The target was thioredoxin domain-containing protein 17 from Phthiraptera.

Target sequence: MVTEVHVDGYDALNELLHSLNPETKLVLYFAGQVNDKGENWCPDCQAAEPIVKEVLEECSKKNFTFIHVSVGSREEWKDPNCKFRTDERFKLTSVPTLIKFHSVERLNDIECQDKENIRMLFEDL

Starting nanobody, numbered sequentially along its chain: QVQLVESGGGLVQAGGSLRLSCAASGFTVSKRSVAWYRQAPGKEREWVAAIIRGSDQTKYADSVKGRFTISRDNAKNTVYLQMNSLKPEDTAVYYCYVYIGRDYWGQGTQVTVSA

Here is the predicted structure of the unmutated complex.
């Protein structure tokens, strides 16, 4: 069973990561903040979200943790000091980004919009 | 002044049960992910279980899966570890843990499981 968790912002993500088993199979999904109407300021995130959801539904028998991370507002994301960009664990350059945590495997904004890329990322989880 | 105080440890025979409590102050247990760790003599501290903020989702080490249950009581600001079907290898000091800008550990409570 896949455990799905949402965190808003860097501090919440960092706190969660410290509480999890160091050996936990983790996938991090970084996306823009969603407004009250459910709209993401990031068009690539809007495109990727239903695709990611579909692949997650295919993973009912897998046993990993999927963390949806809001990087905040567009203004916060564009700040060059944004911790999601500077932290060596993440070093984000685009959203959405999928990272298989504790590995080099990741998908950039365009790659997250291809269902087969996501299936391949999750294959050995 | 974040503080975690464990209780409920003791001596129990194999196959028995114990419930550990982690009373928290200085933060609200429902707003943070809280974990249990344990340390047996001569071994490194190992992760046992966690309850994840906001969703009450839980995770367990393979060695305790199916026997231990982590839970919380938001009214008492307390996290529990229900330990069933205890084995001698569960003998350890059990610690409650949270990260809020830095690590916070409780003092620990001793669990001893005799054959």
């Amino acid at each position: 069973m896949v455990t799905e968790v949402h965190v808003d912002g860097y501090d919440a993500l960092n706190e969660l990561l410290h509480s999890l088993n160091p050996e936990t199979k983790l996938v991090l999904y970084f996306a823009g903040q969603v407004n009250d109407k459910g709209e993401n300021w990031c068009p690539d995130c809007q495109a990727a979200e239903p695709i990611v959801k579909e692949v997650l539904e295919e993973c009912s028998k897998k046993n990993f943790t999927f963390i949806h991370v809001s990087v905040g507002s567009r203004e916060e994301w564009k700040d060059p000091n944004c911790k999601f960009r500077t932290d060596e664990r993440f070093k984000l350059t685009s959203v959405p980004t999928l990272i298989k945590f504790h590995s080099v495997e990741r998908l950039n904004d365009i790659e997250c919009q291809d269902k087969e890329n996501i299936r391949m990322l999750f294959e050995d989880l | 002044q974040v503080q975690l105080v464990e209780s409920g440890g003791g001596l129990v025979q194999a196959g028995g049960s114990l419930r550990l409590s982690c009373a928290a102050s200085g933060f609200t247990v429902s707003k943070r992910s809280v974990a249990w760790y344990r340390q047996a003599p001569g071994k490194e501290r190992e992760w046992v279980a966690a309850i994840i903020r906001g969703s009450d989702q839980t995770k367990y080490a393979d060695s305790v899966k199916g026997r231990f249950t982590i839970s919380r009581d938001n009214a008492k600001n307390t996290v529990y570890l229900q330990m069933n079907s205890l084995k001698p290898e569960d003998t350890a000091v059990y610690y409650c843990y949270v990260y809020i800008g830095r690590d916070y550990w409780g003092q620990g409570t001793q669990v001893t499981v005799s054959a």

All structures and effects on binding were computed, and none was tested experimentally.

## Candidate 1

With A50->H + Y99->H, the binder was predicted to be looser than its parent, the starting design. In the parent, Y99 in CDR3 lay against target helix residues E15 and H18, while A50 in CDR2 only grazed target S19. The candidate could not be placed reliably on the target. Histidine may have covered less of the helix at 99 or crowded it at 50.

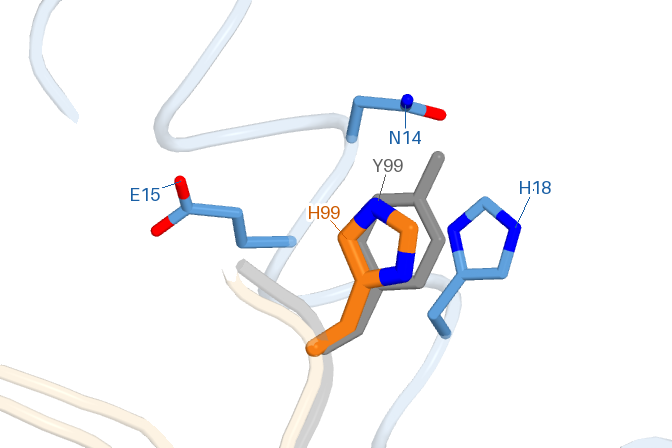
Y99->H overlaid on the parent's pose, with the old side chain gray, the new one orange and target N14, E15 and H18 blue. Only one of the repeated predictions is pictured each time, with dashes for its possible hydrogen bonds; some don't hold up in repeat predictions, and the text doesn't count them.

## Candidate 2

Put simply, Q57->R + Y97->N made the modeled binder stick less tightly than the parent. Q57 in CDR2 had rested on target T3 and hydrogen-bonded to the backbone of target E4, and Y97 in CDR3 had brushed target H18 and S19. No dependable pose emerged, so loss of the backbone bond or of the aromatic ring remained only a possible cause.

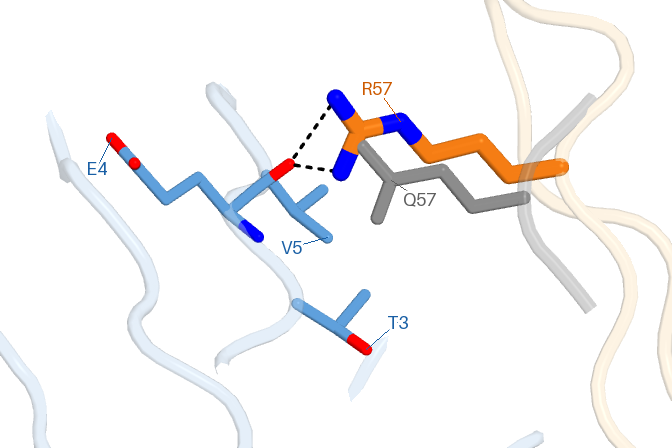
Q57->R beside target T3, E4 and V5.

## Candidate 3

On this target, A35->E + A50->S was a probable impairment, by prediction. Both alanines, in CDR1 and CDR2 respectively, had sat just within reach of target S19. The candidate's position was uncertain, but a glutamate in so small a space could have been both too long and costly to bury without a countercharge.

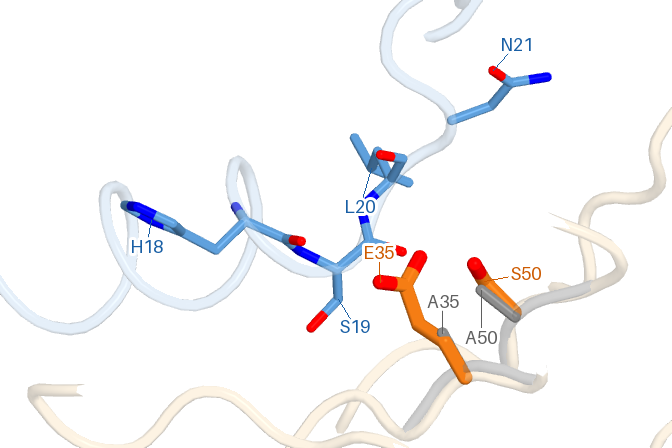
A35->E + A50->S overlaid on the parent's pose, near target H18, S19, L20 and N21.

## Candidate 4

The model said I52->R + D103->G weakened the interface. I52 in CDR2 had nestled against target V5 and L16, whereas D103 in CDR3 had hardly met target H18. No convincing complex formed. Putting a charged arginine against two hydrophobic side chains was a plausible cause, although glycine could also have loosened CDR3.

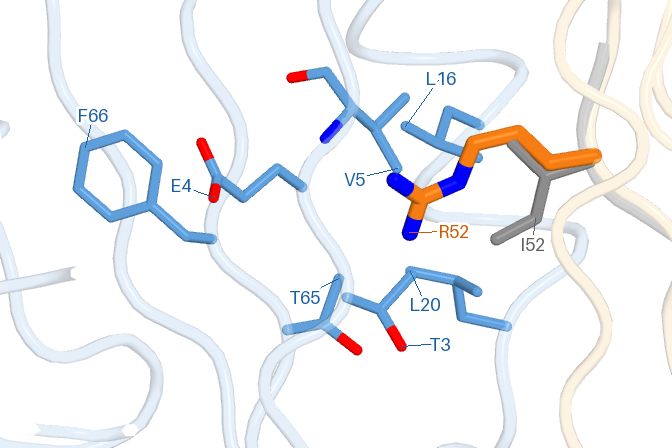
I52->R overlaid on the parent's pose, among target residues including V5, L16, L20 and F66.

## Candidate 5

The prediction for Q57->E + I100->K was a binder likely looser than the parent. I100 in CDR3 had only skimmed target E15. Glutamate kept the shape of Q57 but lacked its amide hydrogen-bond donor, which the backbone of target E4 may have needed. Without a trustworthy pose, that explanation could not be checked.

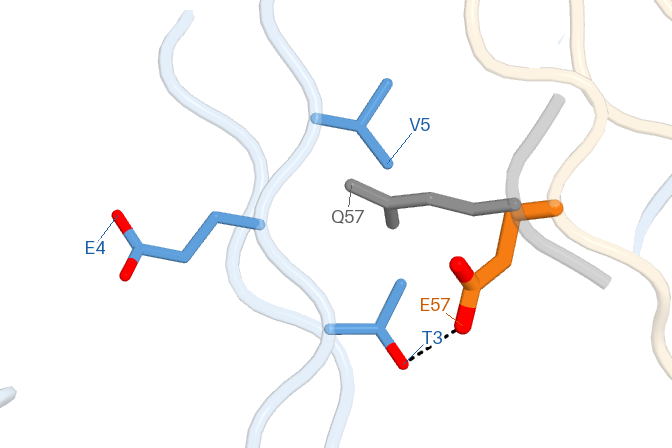
Q57->E beside target T3, E4 and V5.

## Candidate 6

In short, A35->H + D103->S was expected to make the binder hold less tightly. The old side chains had made only marginal contact, with target S19 and H18 respectively, and the new ones could not be located with confidence. As in candidate 3, position 35 may have lacked room for a larger residue. The starting design remained the parent.

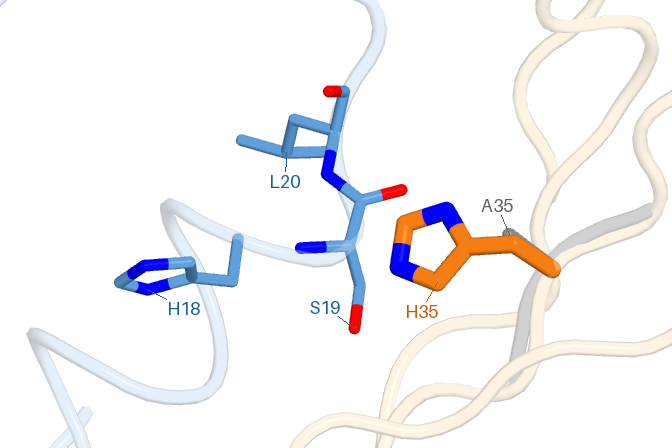
A35->H overlaid on the parent's pose, near target H18, S19 and L20.

## Candidate 7

Against the target, R32->K + K59->F was computed to be a large improvement. In CDR1, K32 preserved the arginine's packing and salt bridge with target E15. In CDR2, position 59 traded a hydrogen bond to target T65 for ring contacts with target T3, V5 and L20. Framework W47 also reached target P22, while binder I52 lost target V5.

Covering a largely nonpolar patch with phenylalanine seemed the likelier source of the gain, though the edits were not separated. Both were carried into the new parent.

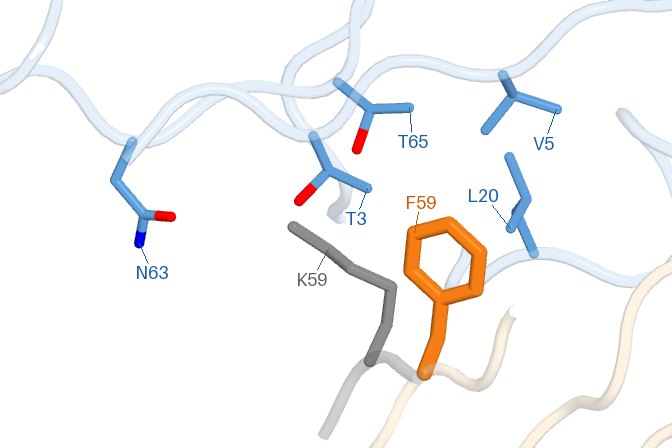
K59->F among target T3, V5, L20, N63 and T65.

## Candidate 8

According to the model, S33->K + Y97->I greatly weakened the interface relative to the new parent. S33 in CDR1 had made a backbone hydrogen bond to target S19, and Y97 had by now settled against target H18. The candidate found no credible pose. A long lysine might have pushed CDR1 off the helix, and isoleucine might have been a poor substitute for a ring beside histidine.

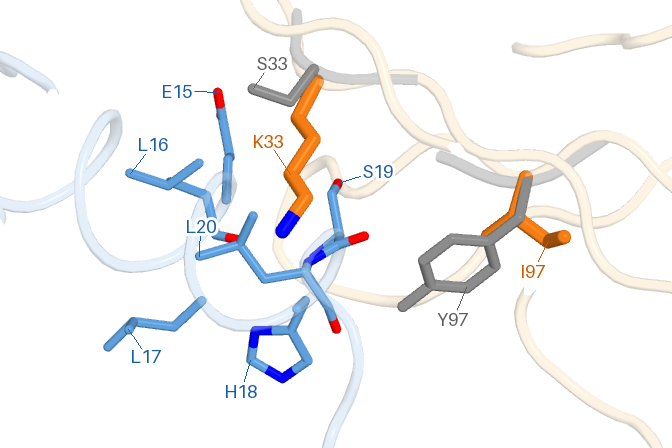
S33->K + Y97->I overlaid on the parent's pose, along target E15 through L20.

## Candidate 9

With K31->E + V34->M, the binder was predicted to be tighter than the parent. Both CDR1 positions stayed peripheral, 31 scarcely meeting target E15 and 34 scarcely meeting target S19, before and after. The contacts did not explain the gain. Both edits were carried forward.

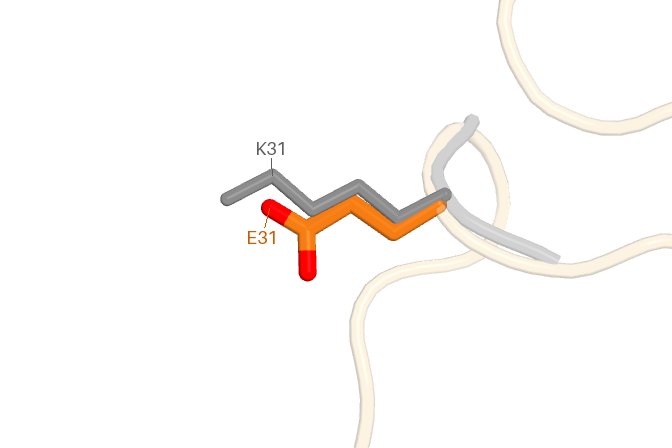
K31->E, with no target residue close enough to be drawn.

## Candidate 10

Put simply, K32->R + I52->L left the modeled binder sticking about as before. Arginine kept the salt bridge to target E15, and leucine held target L16 while adding V5. Elsewhere, binder A35, Q57 and F59 lost their packing against target S19, V5 and T65, respectively. Positions 32 and 52 appeared to tolerate these conservative swaps, but the parent was retained.

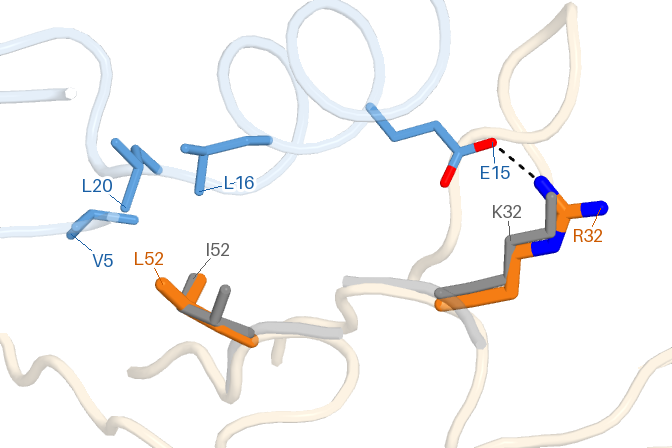
K32->R + I52->L with target V5, E15, L16 and L20.

## Candidate 11

On the target, S33->N + F59->K was a large predicted impairment. N33 leaned on target L16 and S19 but lacked the backbone bond to S19. K59 hydrogen-bonded to target T3 and T65, where phenylalanine had covered both along with V5 and L20. Binder Y97 gained a bond to the backbone of target H18, but binder K32, A35 and R53 lost packing against target E15, S19 and A12, respectively. The new polar bonds apparently could not repay these losses.

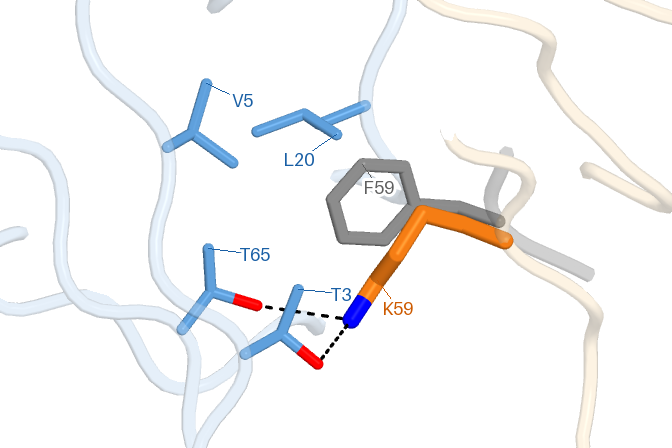
F59->K facing target T3, V5, L20 and T65.

## Candidate 12

The model indicated that E31->T + Q57->F weakened the interface. Position 31 remained at the fringe of target E15. F57 still lay against target V5, but the hydrogen bond to the backbone of target E4 disappeared, and binder F59 lost its own contact with V5. This suggested that the strand's polar backbone was better served by an amide than by another ring.

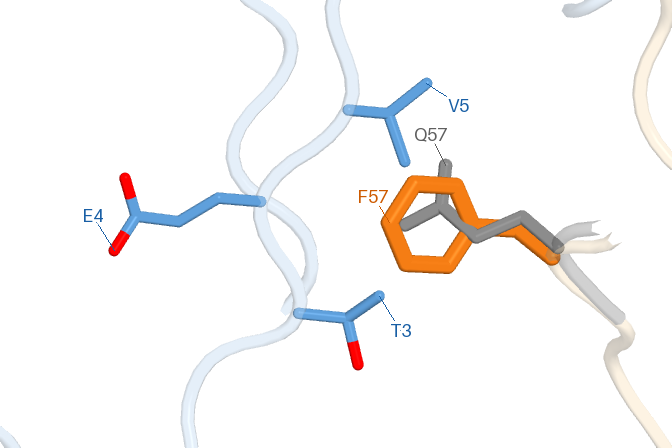
Q57->F beside target T3, E4 and V5.

## Candidate 13

The prediction for F59->S + Y99->K was a far looser binder than the parent. Two aromatic side chains went at once, one from target T3, V5, L20 and T65 and the other from target E15 and H18. No reliable arrangement was found, plausibly because neither a short serine nor a flexible lysine offered a comparably broad surface.

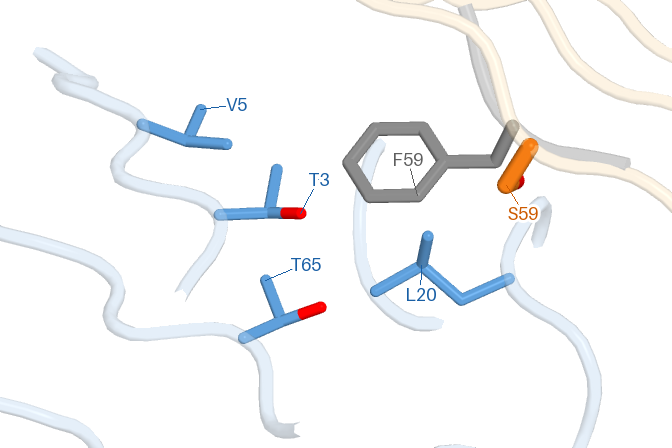
F59->S facing target T3, V5, L20 and T65.

## Candidate 14

In plain terms, Q57->H + F59->D was expected to make the binder stick less tightly. H57 rested on target T3, giving up the E4 backbone bond and V5 contact. D59 left the phenylalanine's patch and merely brushed target N21, consistent with a carboxylate being ill suited to a nonpolar surface. Binder A35 also lost its packing with target S19, and binder R53 its salt bridge to target E15.

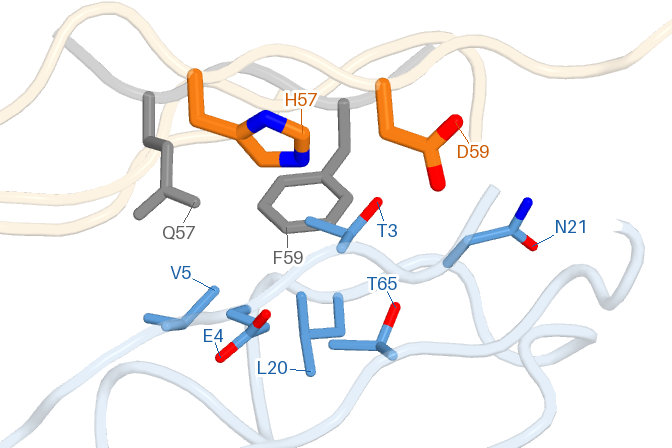
Q57->H + F59->D with target T3, E4, V5, L20, N21 and T65.

## Candidate 15

For this target, Q57->E + F59->K was computed to be a severe impairment. E57 touched target T3 in place of E4 and V5. K59 lay against target T3 and hydrogen-bonded to it and T65, but no longer covered V5 or L20, and binder A35 slipped from target S19. As in candidate 11, lysine's hydrogen bonds seemed a poor exchange for hydrophobic contact.

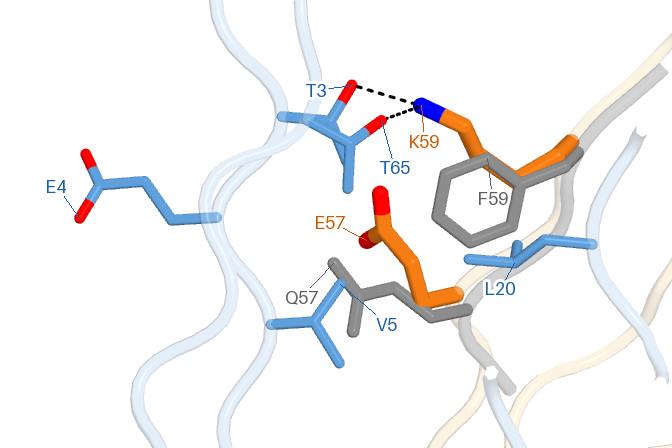
Q57->E + F59->K with target T3, E4, V5, L20 and T65.

## Candidate 16

The model said S33->P + S55->V strengthened the interface. P33 kept the backbone hydrogen bond to target S19 and added packing against target E15 and L16. Position 55 in CDR2 had no consistent target contact with either residue. Binder I52 regained target V5 and binder Y99 reached target N14, while binder Q57 lost target V5 and binder R53 lost both target A12 and its salt bridge to E15.

Proline may have filled space against the helix while stiffening CDR1, although an indirect contribution from valine could not be excluded. Both edits entered the parent.

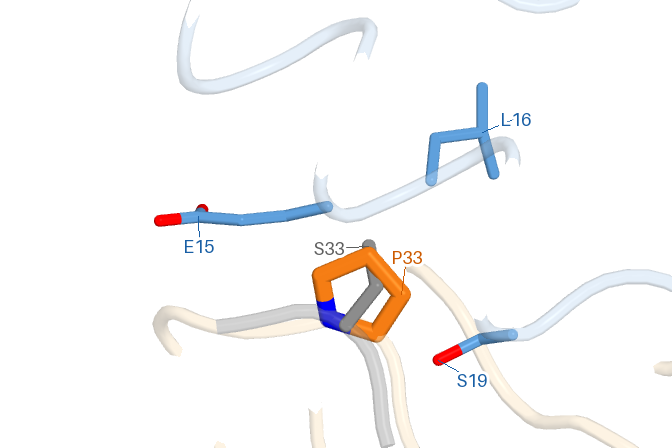
S33->P beside target E15, L16 and S19.

## Candidate 17

With A35->S + Y99->K, the binder was predicted to be much looser than the updated parent. S35 still met target S19, but K99 retained only target H18 where tyrosine had spanned N14, E15 and H18. The binder shifted, bringing its P33 against target S19. Lysine formed no salt bridge with target E15, and reduced coverage of the helix seemed the likelier cause.

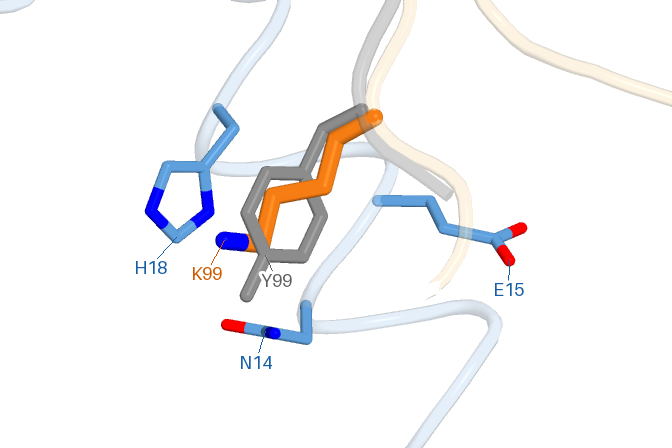
Y99->K beside target N14, E15 and H18.

## Candidate 18

Put simply, P33->N + A35->Q made the modeled binder hold far less tightly. Both compact residues had fitted against the target helix, P33 at E15, L16 and S19, and A35 at S19. The complex could not be modeled with confidence. Losing the proline ring, crowding the helix with glutamine, or both could have accounted for that.

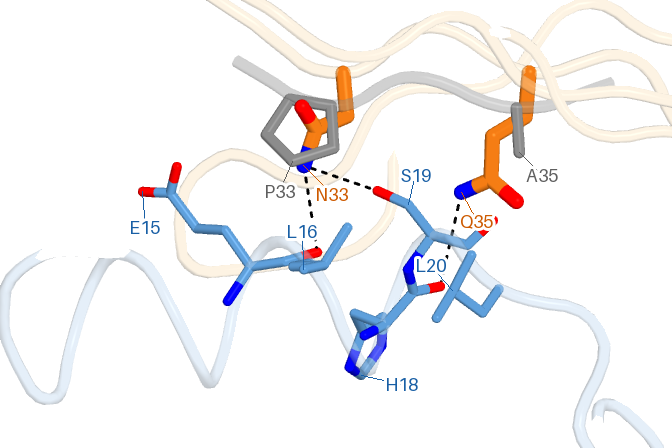
P33->N + A35->Q near target E15, L16, H18, S19 and L20.

## Candidate 19

On the target, F59->Y + Y99->S was a probable impairment in the model. Y59 kept target L20, reached T24 and hydrogen-bonded to T65, but left T3, which binder Q57 picked up. S99 touched only target H18, losing N14 and E15. That loss could have explained the outcome, so the merit of tyrosine at 59 stayed unresolved. Neither edit was kept.

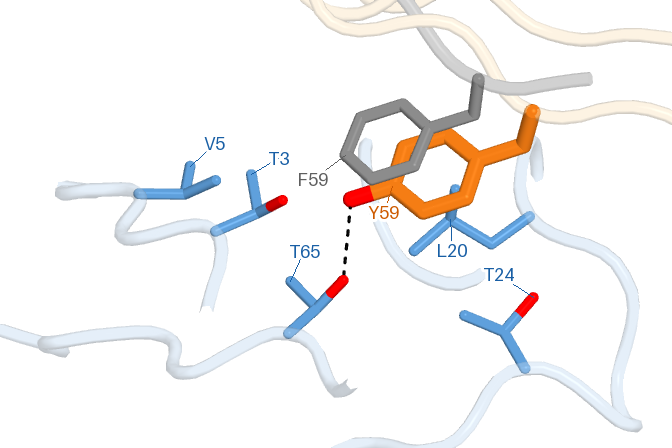
F59->Y among target T3, V5, L20, T24 and T65.

## Final design and interface preferences

Candidate 16 was the best design overall, carrying K31->E + R32->K + S33->P + V34->M + S55->V + K59->F. It was predicted to bind far better than the starting design, and its interface was modeled with confidence.

Final sequence: QVQLVESGGGLVQAGGSLRLSCAASGFTVSEKPMAWYRQAPGKEREWVAAIIRGVDQTFYADSVKGRFTISRDNAKNTVYLQMNSLKPEDTAVYYCYVYIGRDYWGQGTQVTVSA

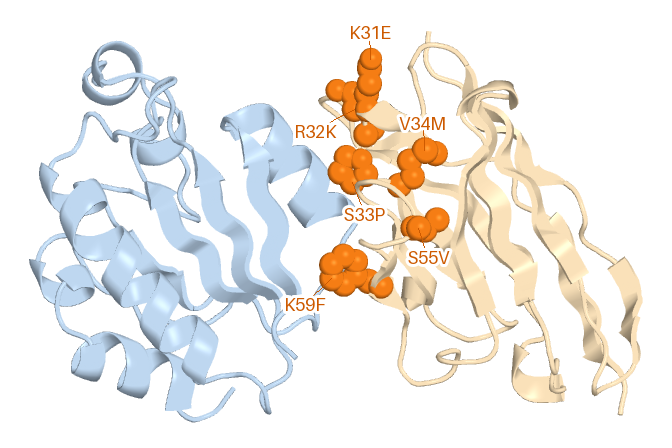
The final complex, with the target pale blue, the binder pale orange and side chains that differ from the start as orange spheres.

The predictions favored aromatic coverage of two areas: binder F59 over target T3, L20 and T65, and binder Y99 along target N14, E15 and H18, with Y97 also against H18. They favored compact residues facing the helix, namely proline at 33, with its backbone bond to target S19, and alanine at 35 and 50. Position 52 suited isoleucine or leucine against target V5 and L16, position 32 lysine or arginine opposite target E15, and position 57 glutamine bonded to the backbone of target E4. Binder W47, never edited, bonded to the backbone of target S19 and rested on L20 and N21.

The predictions disfavored charged or small polar replacements at 59 and 99, larger residues at 35, lysine or asparagine at 33, arginine at 52, and every tested replacement of Q57 or Y97. Because all edits came in pairs, each preference remained an inference, best supported where different candidates agreed, as at 35, 57, 59 and 99.